User: The target is the FAM102A-like protein from Bilateria: MKKKRFKFQVNFSLEELSSVPFVNGIIFSKVRLLDGGGFSDISTREEVNNHRVKWNTKFCFHCKMSANASTGILDPCMCRVSVRK

The starting antibody Fv, numbered sequentially along each chain, is: VH: EVQLQESGPSLVKPSQTLSLTCSVTGDSDDVLEVSWIRKFPGNKLEYMGYIDTKGDTEYHPSLKSRISITRDTSKNQYYLQLNSVTTEDTATYYCARRGLDYWGQGTSVTVSS VL: DIVLTQSPATLSVTPGDSVSLSCRASQSVGSFLHWYQQKSHESPRLLIKYASRLESGIPSRFSGSGSGTDFTLSINSVETEDFGMYFCQQQYLEISTFGGGTKLEIK

This is the structural model for those sequences.
């Protein structure tokens, strides 16, 4: 039995990082879709403030996902968020 | 049903630049993330780096000073450039899309005087 | 770098045998470990994603298990088309690494 593929629009919000182990610096995040598409983008570059960073960055992308034909359950789709200086 | 095919010279002299092309066909209307991988004599695989759909790259640290991965999206072609090659760069070179589920056939490159 | 150590280096078996191939990571990679088969004169073929997810079109006699540092690829009742090289790959880091491979050969 063959799995069917569906195309979804994904709205992903990268809001904030808490408990940052340092008190200053400018950091950003890279968001990369590992399955179902080639999406990759970065957040704004924001300063650490009170051990927190607020990006409030929204991403919109497509993801193709396979589903079990009998259950309708989607195979998992992985996305990597990398925090960088 | 994406197909990838590597092309370029099979022999390069030490200290020269190795330049390879990955041509993508099939469902190639979309811009892909493409990775370059090489297999050394003795069956050791090395992941060299990738170029993402926005044109940003990440490279293996040991290659970072001499590798360049670029693309021409109008031709659906992706390029590997490796500067200052030595005999240790002799390998079969592959391109593959993200997820490494589709690989090219590989192209054998010998670095020799 | 994350070093992946595959064992044994060579495994000689008779068709019909069941086998297990080991991949050990030098640090935890969670479940971000994949398995590939490469036969002579062919490109690598993805078998297992994320330690245990069988890729579409791969026979169910293949299975994967493990997390963290210790991973196993199992082949239940080896068939003649299964002989060749097997590689593990970590995708925990942005730049991946591969194991040294296990050769599965006919006894």

Model: All structures and binding changes here are computed predictions, not laboratory measurements.

User: True or false: with heavy-chain p.Glu33Trp, the antibody no longer binds as well as the starting design.

Model: True, it is predicted to bind less well. Glu33 in CDR-H1 forms a salt bridge with target Arg32. Tryptophan is bulky and uncharged, which probably explains why the variant cannot be placed reliably.

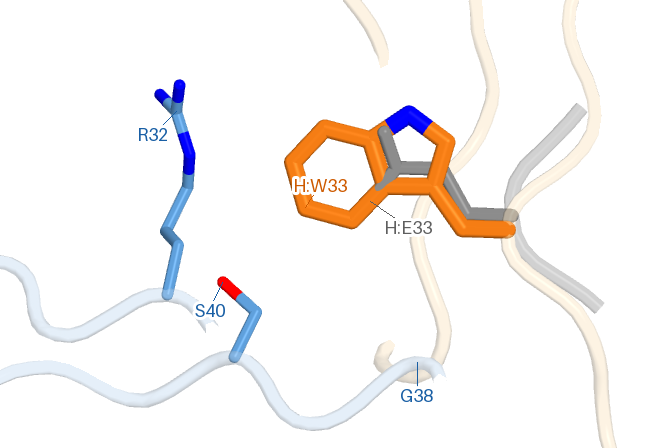
Heavy-chain p.Glu33Trp near target Arg32, Gly38 and Ser40, with the old side chain gray, the new orange and the target blue. Each close-up shows one of several predicted models, with close polar atoms joined by dashes; the text goes by what most predictions agree on, which may be fewer bonds.

User: Characterise the effect of heavy-chain p.Val34Ile and p.Arg98Leu with light-chain p.Arg53Met and p.Tyr92Asp.

Model: Neutral: predicted binding is essentially unaltered, so the parent sequence stays. Leu98 still rests against target Leu34 but loses arginine's hydrogen bonds to the backbone of target Leu34 and Gly37. Met53 adds target Asp75 to its Pro76 contact, Asp92 loses a backbone hydrogen bond to target Arg80, and position 34 makes no lasting contact. Gains and losses may cancel.

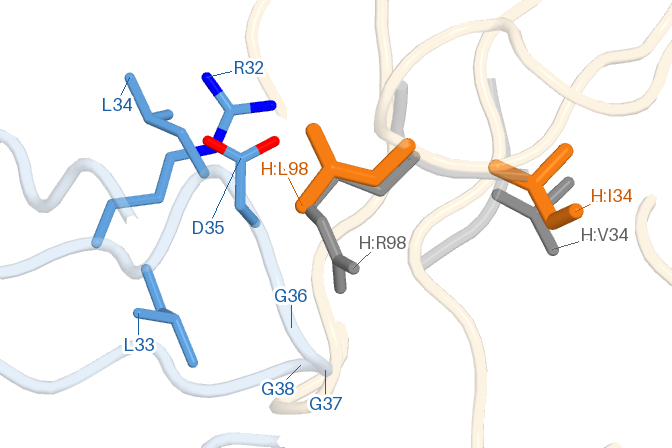
Heavy-chain p.Arg98Leu and p.Val34Ile beside target residues Arg32 to Gly38.

User: How does heavy-chain p.Tyr50Phe and p.Glu58His with light-chain p.Tyr92Asn and p.Leu93Thr fare?

Model: It fares worse in the prediction, with no dependable binding mode. In the parent sequence, Tyr50 lies against target Arg32, Glu58 pairs with target Arg84, and both light-chain residues hydrogen-bond to target Arg80 through their backbones. Losing the Glu58 charge is one possible cause.

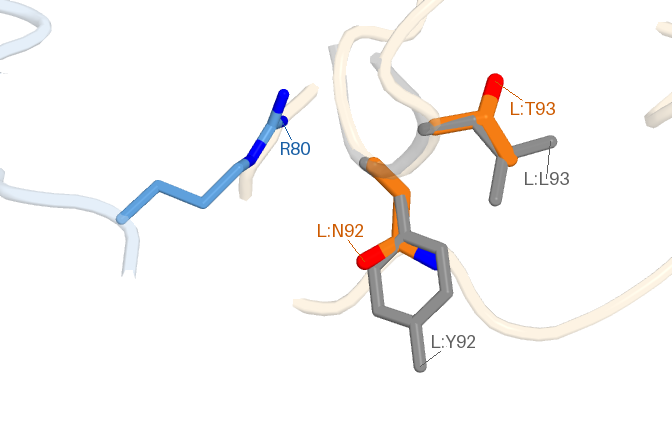
Light-chain p.Tyr92Asn and p.Leu93Thr near target Arg80, overlaid on the earlier pose.

User: How does light-chain p.Tyr92His with p.Glu94Asp stack up against the parent sequence?

Model: Behind it, as modelled, and its placement is uncertain. Tyr92 binds through its backbone, whereas Glu94 in CDR-L3 forms salt bridges with target Arg32, Arg80 and Arg84. Aspartate keeps the charge but may be too short, though this trial cannot separate the mutations.

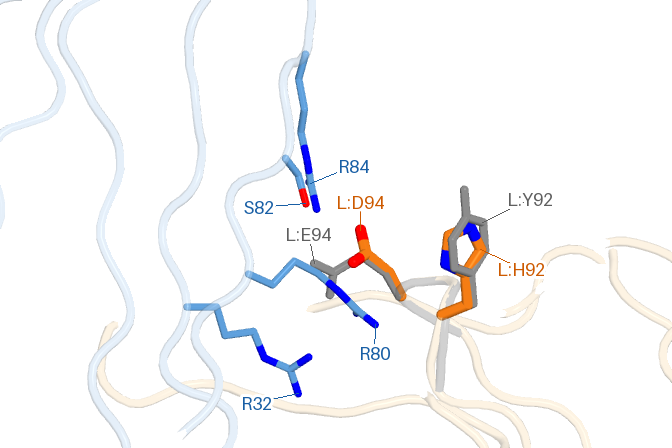
Light-chain p.Glu94Asp and p.Tyr92His near target Arg32, Arg80 and Arg84, overlaid on the earlier pose.

User: Is heavy-chain p.Lys54Leu going to bind the target worse?

Model: No, it is predicted to bind better, and becomes the parent sequence. Like lysine, leucine in CDR-H2 lies against target Ser40 and Asp41, although hydrogen bonds from heavy-chain Asp52 to target Ser40 and light-chain Glu94 to target Ser82 disappear. The contacts do not explain the gain; shedding a positive charge near target Lys30 might help.

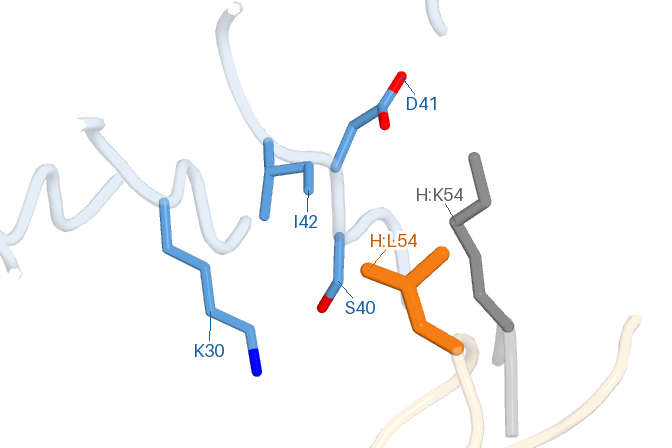
Heavy-chain p.Lys54Leu beside target Lys30, Ser40, Asp41 and Ile42.

User: True or false: heavy-chain p.Tyr50Trp with light-chain p.Leu54Val, p.Tyr92Phe and p.Glu94Ile weakens binding.

Model: True, predicted binding is far worse, with no trustworthy pose. Isoleucine cannot replace Glu94's salt bridges, and tryptophan may crowd target Arg32. Light-chain Leu54 only grazes target Lys3 and Tyr92 uses its backbone, making those less likely causes.

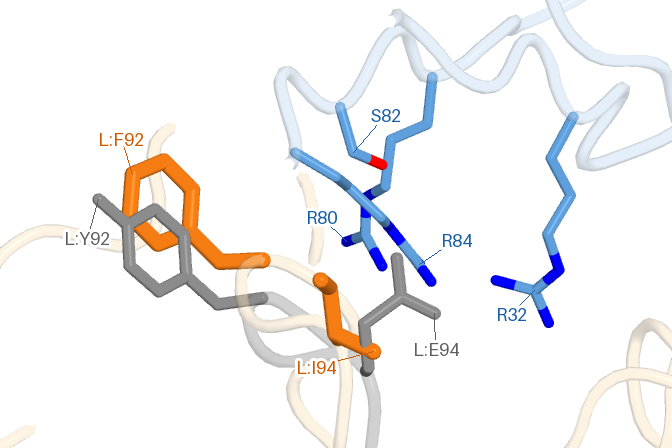
Light-chain p.Glu94Ile and p.Tyr92Phe near target Arg32, Arg80 and Arg84.

User: Characterise the effect of heavy-chain p.Tyr50Asn and p.Asp56Asn with light-chain p.Lys49Tyr and p.Leu54His.

Model: Strongly unfavourable: predicted binding suffers and no clear pose emerges. The mutations remove the ring against target Arg32 and the charges pairing Asp56 with target Lys30 and Lys49 with target Asp35. They also alter the faint contact with target Lys3. Their shares are unknown.

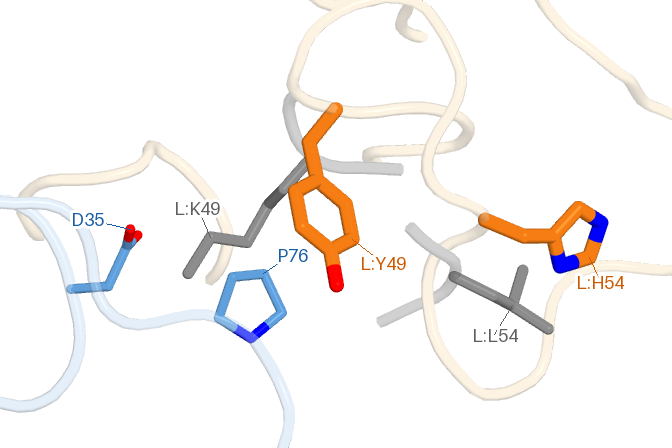
Light-chain p.Lys49Tyr and p.Leu54His near target Asp35 and Pro76.

User: Briefly, how does heavy-chain p.Leu54Gln with light-chain p.Phe32Ala, p.Tyr92Gln and p.Glu94Asp fare?

Model: It fares far worse in the prediction and cannot be positioned with confidence. Glu94 is again shortened, possibly beyond reach of the target arginines. The favourable Leu54 also turns polar, and Phe32, which brushes target Leu34, loses its ring.

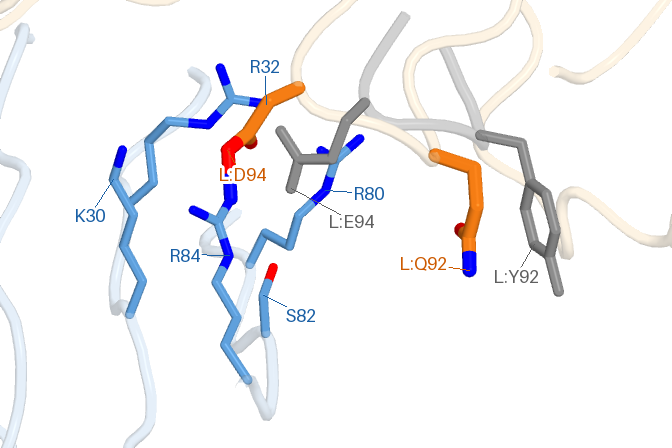
Light-chain p.Glu94Asp and p.Tyr92Gln near target Arg32, Arg80 and Arg84.

User: How does heavy-chain p.Asp56Tyr stack up against the parent sequence?

Model: Roughly level in predicted binding, so it is not kept. The salt bridge to target Lys30 goes, but tyrosine leans on that lysine and hydrogen-bonds to target Arg84. Heavy-chain Tyr50 also gains a hydrogen bond to Lys30. These contacts may compensate for the lost charge.

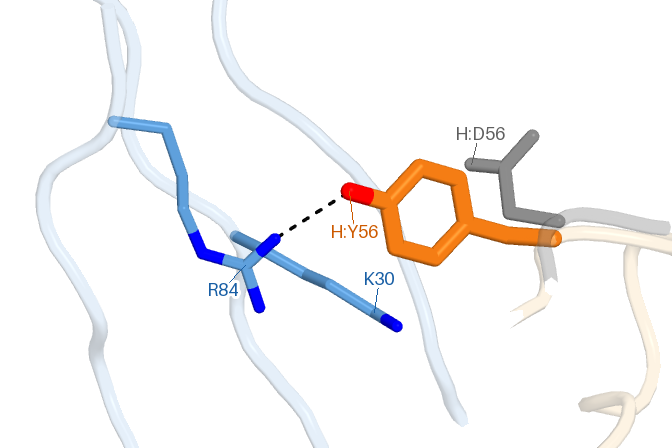
Heavy-chain p.Asp56Tyr with target Lys30 and Arg84.

User: Is heavy-chain p.Gly99Tyr going to bind worse?

Model: Yes, worse according to the prediction, and the pose becomes unreliable. Gly99 in CDR-H3 just reaches target Leu34. A large ring may not fit beside that target loop, or CDR-H3 may need glycine's flexibility.

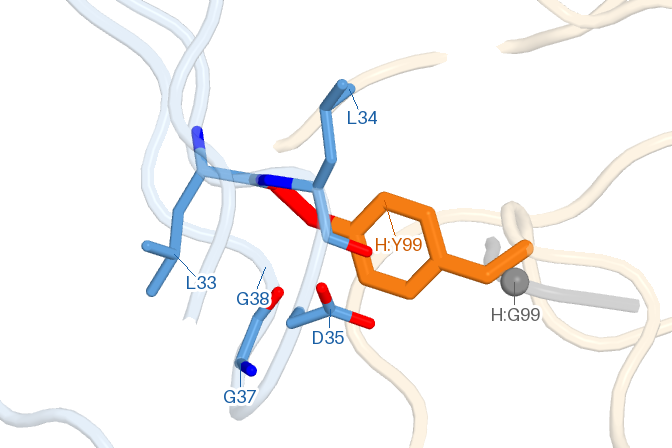
Heavy-chain p.Gly99Tyr near target Leu34, Asp35 and Gly37.

User: True or false: heavy-chain p.Glu33Ile and p.Thr53Ser with light-chain p.Tyr92Leu and p.Leu93Asn weakens binding.

Model: True, it is predicted to bind far less well, without a settled pose. Isoleucine, like tryptophan earlier, cannot form a salt bridge with target Arg32, a plausible cause. Serine keeps the hydroxyl of Thr53, which contacts target Gly38 and Ser40, but lacks its methyl. The light-chain mutations border target Arg80.

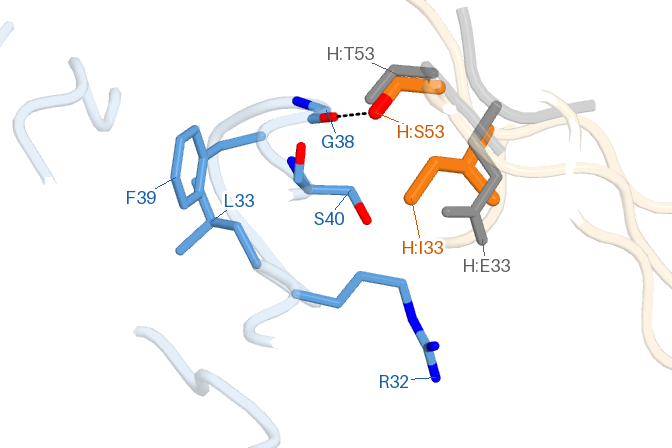
Heavy-chain p.Thr53Ser and p.Glu33Ile near target Arg32, Gly38 and Ser40.

User: Characterise the effect of heavy-chain p.Asp52Glu, p.Leu54Met and p.Asp56Arg with light-chain p.Phe32His.

Model: Very unfavourable: modelled binding drops sharply and the pose is doubtful. Asp52 and Asp56 both pair with target Lys30. Lengthening one and reversing the other's charge may disrupt that site, though the mutations beside target Ser40 and Leu34 could contribute.

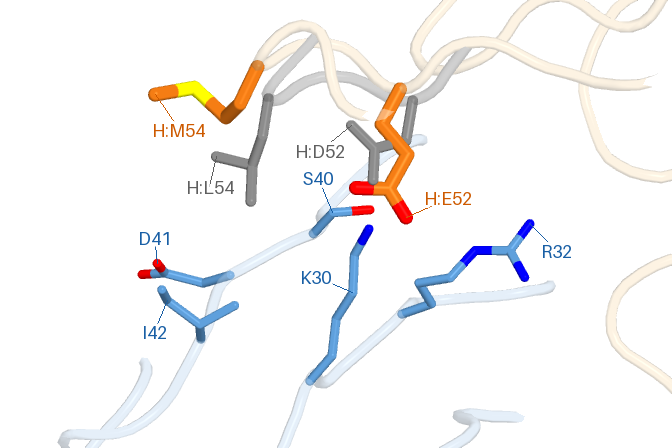
Heavy-chain p.Asp52Glu and p.Leu54Met near target Lys30, Ser40 and Asp41, overlaid on the earlier pose.

User: In short, how does heavy-chain p.Leu54Glu with light-chain p.Arg53Val, p.Tyr92Ile and p.Glu94Asp fare?

Model: It is predicted to fare far worse, with no credible placement. Glu54 would put a negative charge beside target Asp41, and Asp94 again shortens the reach to the arginines. Either could matter, as could the mutations facing target Pro76 and Arg80.

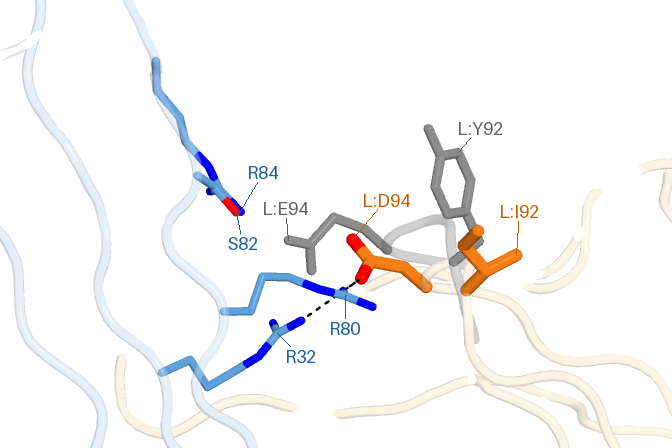
Light-chain p.Glu94Asp and p.Tyr92Ile near target Arg32, Arg80 and Arg84.

User: How does heavy-chain p.Leu32Tyr with p.Leu100Asp stack up?

Model: Far ahead in predicted binding, and it becomes the parent sequence. Neither leucine makes a lasting target contact. Tyr32 now lies against target Gly37, where the lack of a side chain may let a flat ring approach closely. Asp100 stays off the target, but neighbouring Gly99 gains backbone hydrogen bonds with target Leu34 and Gly36. CDR-H3 may be better positioned, though neither mutation alone can be credited.

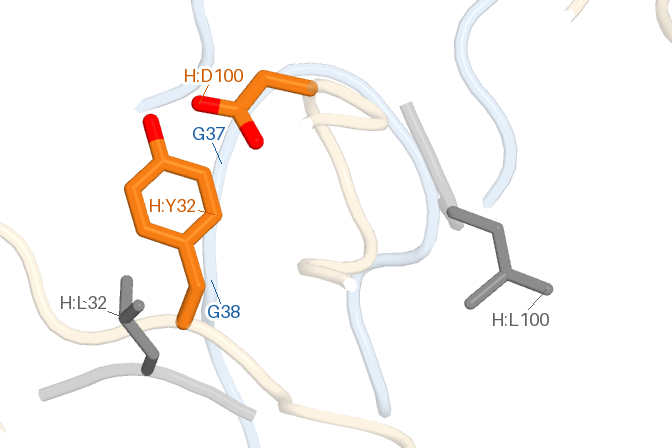
Heavy-chain p.Leu32Tyr and p.Leu100Asp near target Gly37 and Gly38.

User: Is heavy-chain p.Asp29Glu and p.Gly55Asp with light-chain p.Arg53Val and p.Gln91His going to bind worse?

Model: No, better by prediction, and all four are carried forward. Val53 trades arginine's hydrogen bond to the target Pro76 backbone for close contact with Asp75 and Pro76. His91 keeps the backbone bond to target Arg80, Glu29 skims target Lys7, and Asp55 makes no stable contact. Elsewhere, heavy-chain Tyr32 extends to target Gly36, and light-chain Lys49 shifts from target Asp35 to Asp75. Which mutation helps is unresolved.

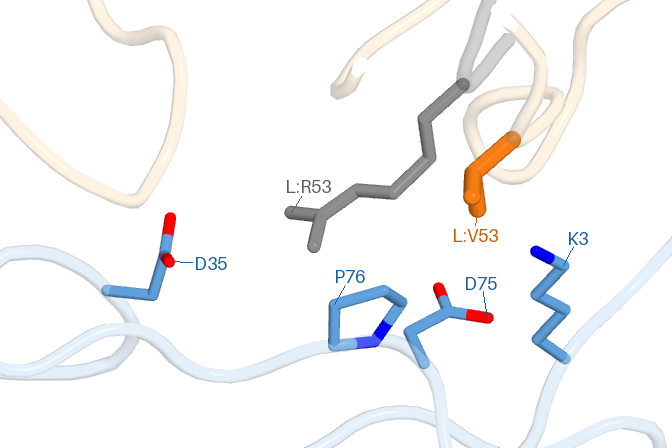
Light-chain p.Arg53Val near target Asp75 and Pro76.

User: True or false: heavy-chain p.Tyr50Gly, p.Asp52Phe and p.Leu54Val with light-chain p.Leu93Met weakens binding.

Model: True, predicted binding is far weaker, so the parent sequence stays. Gly50 loses its hold on target Arg32, and Val54 no longer reaches target Ser40 and Asp41. Phe52 touches target Arg32 and Gly38 to Ser40 but gives up the Lys30 salt bridge, while Met93 gains a backbone bond to target Arg80. The new contacts apparently cannot offset the losses.

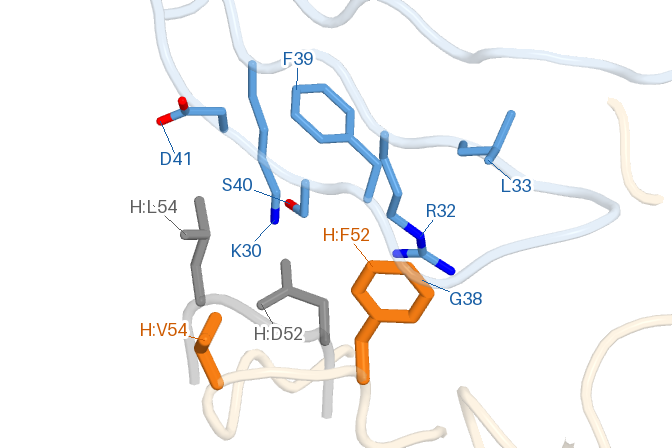
Heavy-chain p.Asp52Phe and p.Leu54Val near target Lys30, Arg32, Ser40 and Asp41.

User: Which design is best overall?

Model: The one carrying heavy-chain p.Asp29Glu, p.Leu32Tyr, p.Lys54Leu, p.Gly55Asp and p.Leu100Asp with light-chain p.Arg53Val and p.Gln91His. It is predicted to bind far better than the start, with a confidently modelled interface: VH: EVQLQESGPSLVKPSQTLSLTCSVTGDSEDVYEVSWIRKFPGNKLEYMGYIDTLDDTEYHPSLKSRISITRDTSKNQYYLQLNSVTTEDTATYYCARRGDDYWGQGTSVTVSS VL: DIVLTQSPATLSVTPGDSVSLSCRASQSVGSFLHWYQQKSHESPRLLIKYASVLESGIPSRFSGSGSGTDFTLSINSVETEDFGMYFCQQHYLEISTFGGGTKLEIK

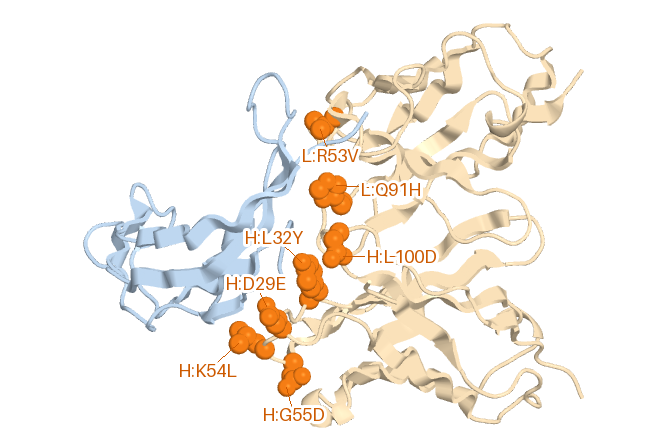
The whole final complex, with the target pale blue, the antibody pale orange and side chains differing from the start as orange spheres.

User: What does this target want from a binder?

Model: The predictions favour acidic side chains facing its basic residues: heavy-chain Glu33 for target Arg32, heavy-chain Asp52 for target Lys30, and light-chain Glu94 for target Arg32 and Arg80. Heavy-chain position 56 accepts aspartate or tyrosine.

Around these, they favour heavy-chain Tyr50 against target Arg32, heavy-chain Leu54 against target Ser40 and Asp41, and heavy-chain Tyr32, introduced together with Asp100, against the glycine-rich target loop. Light-chain Lys49, Tyr50 and Val53 cover target Asp35, Asp75, Pro76 and Met78 between them, while the backbone of light-chain positions 91 and 92 holds target Arg80.

They disfavour hydrophobic replacements for heavy-chain Glu33 and a bulky residue at heavy-chain Gly99. Every variant altering light-chain Glu94, even to aspartate, or heavy-chain Tyr50 or Asp52 is also predicted to bind worse, though always alongside other mutations.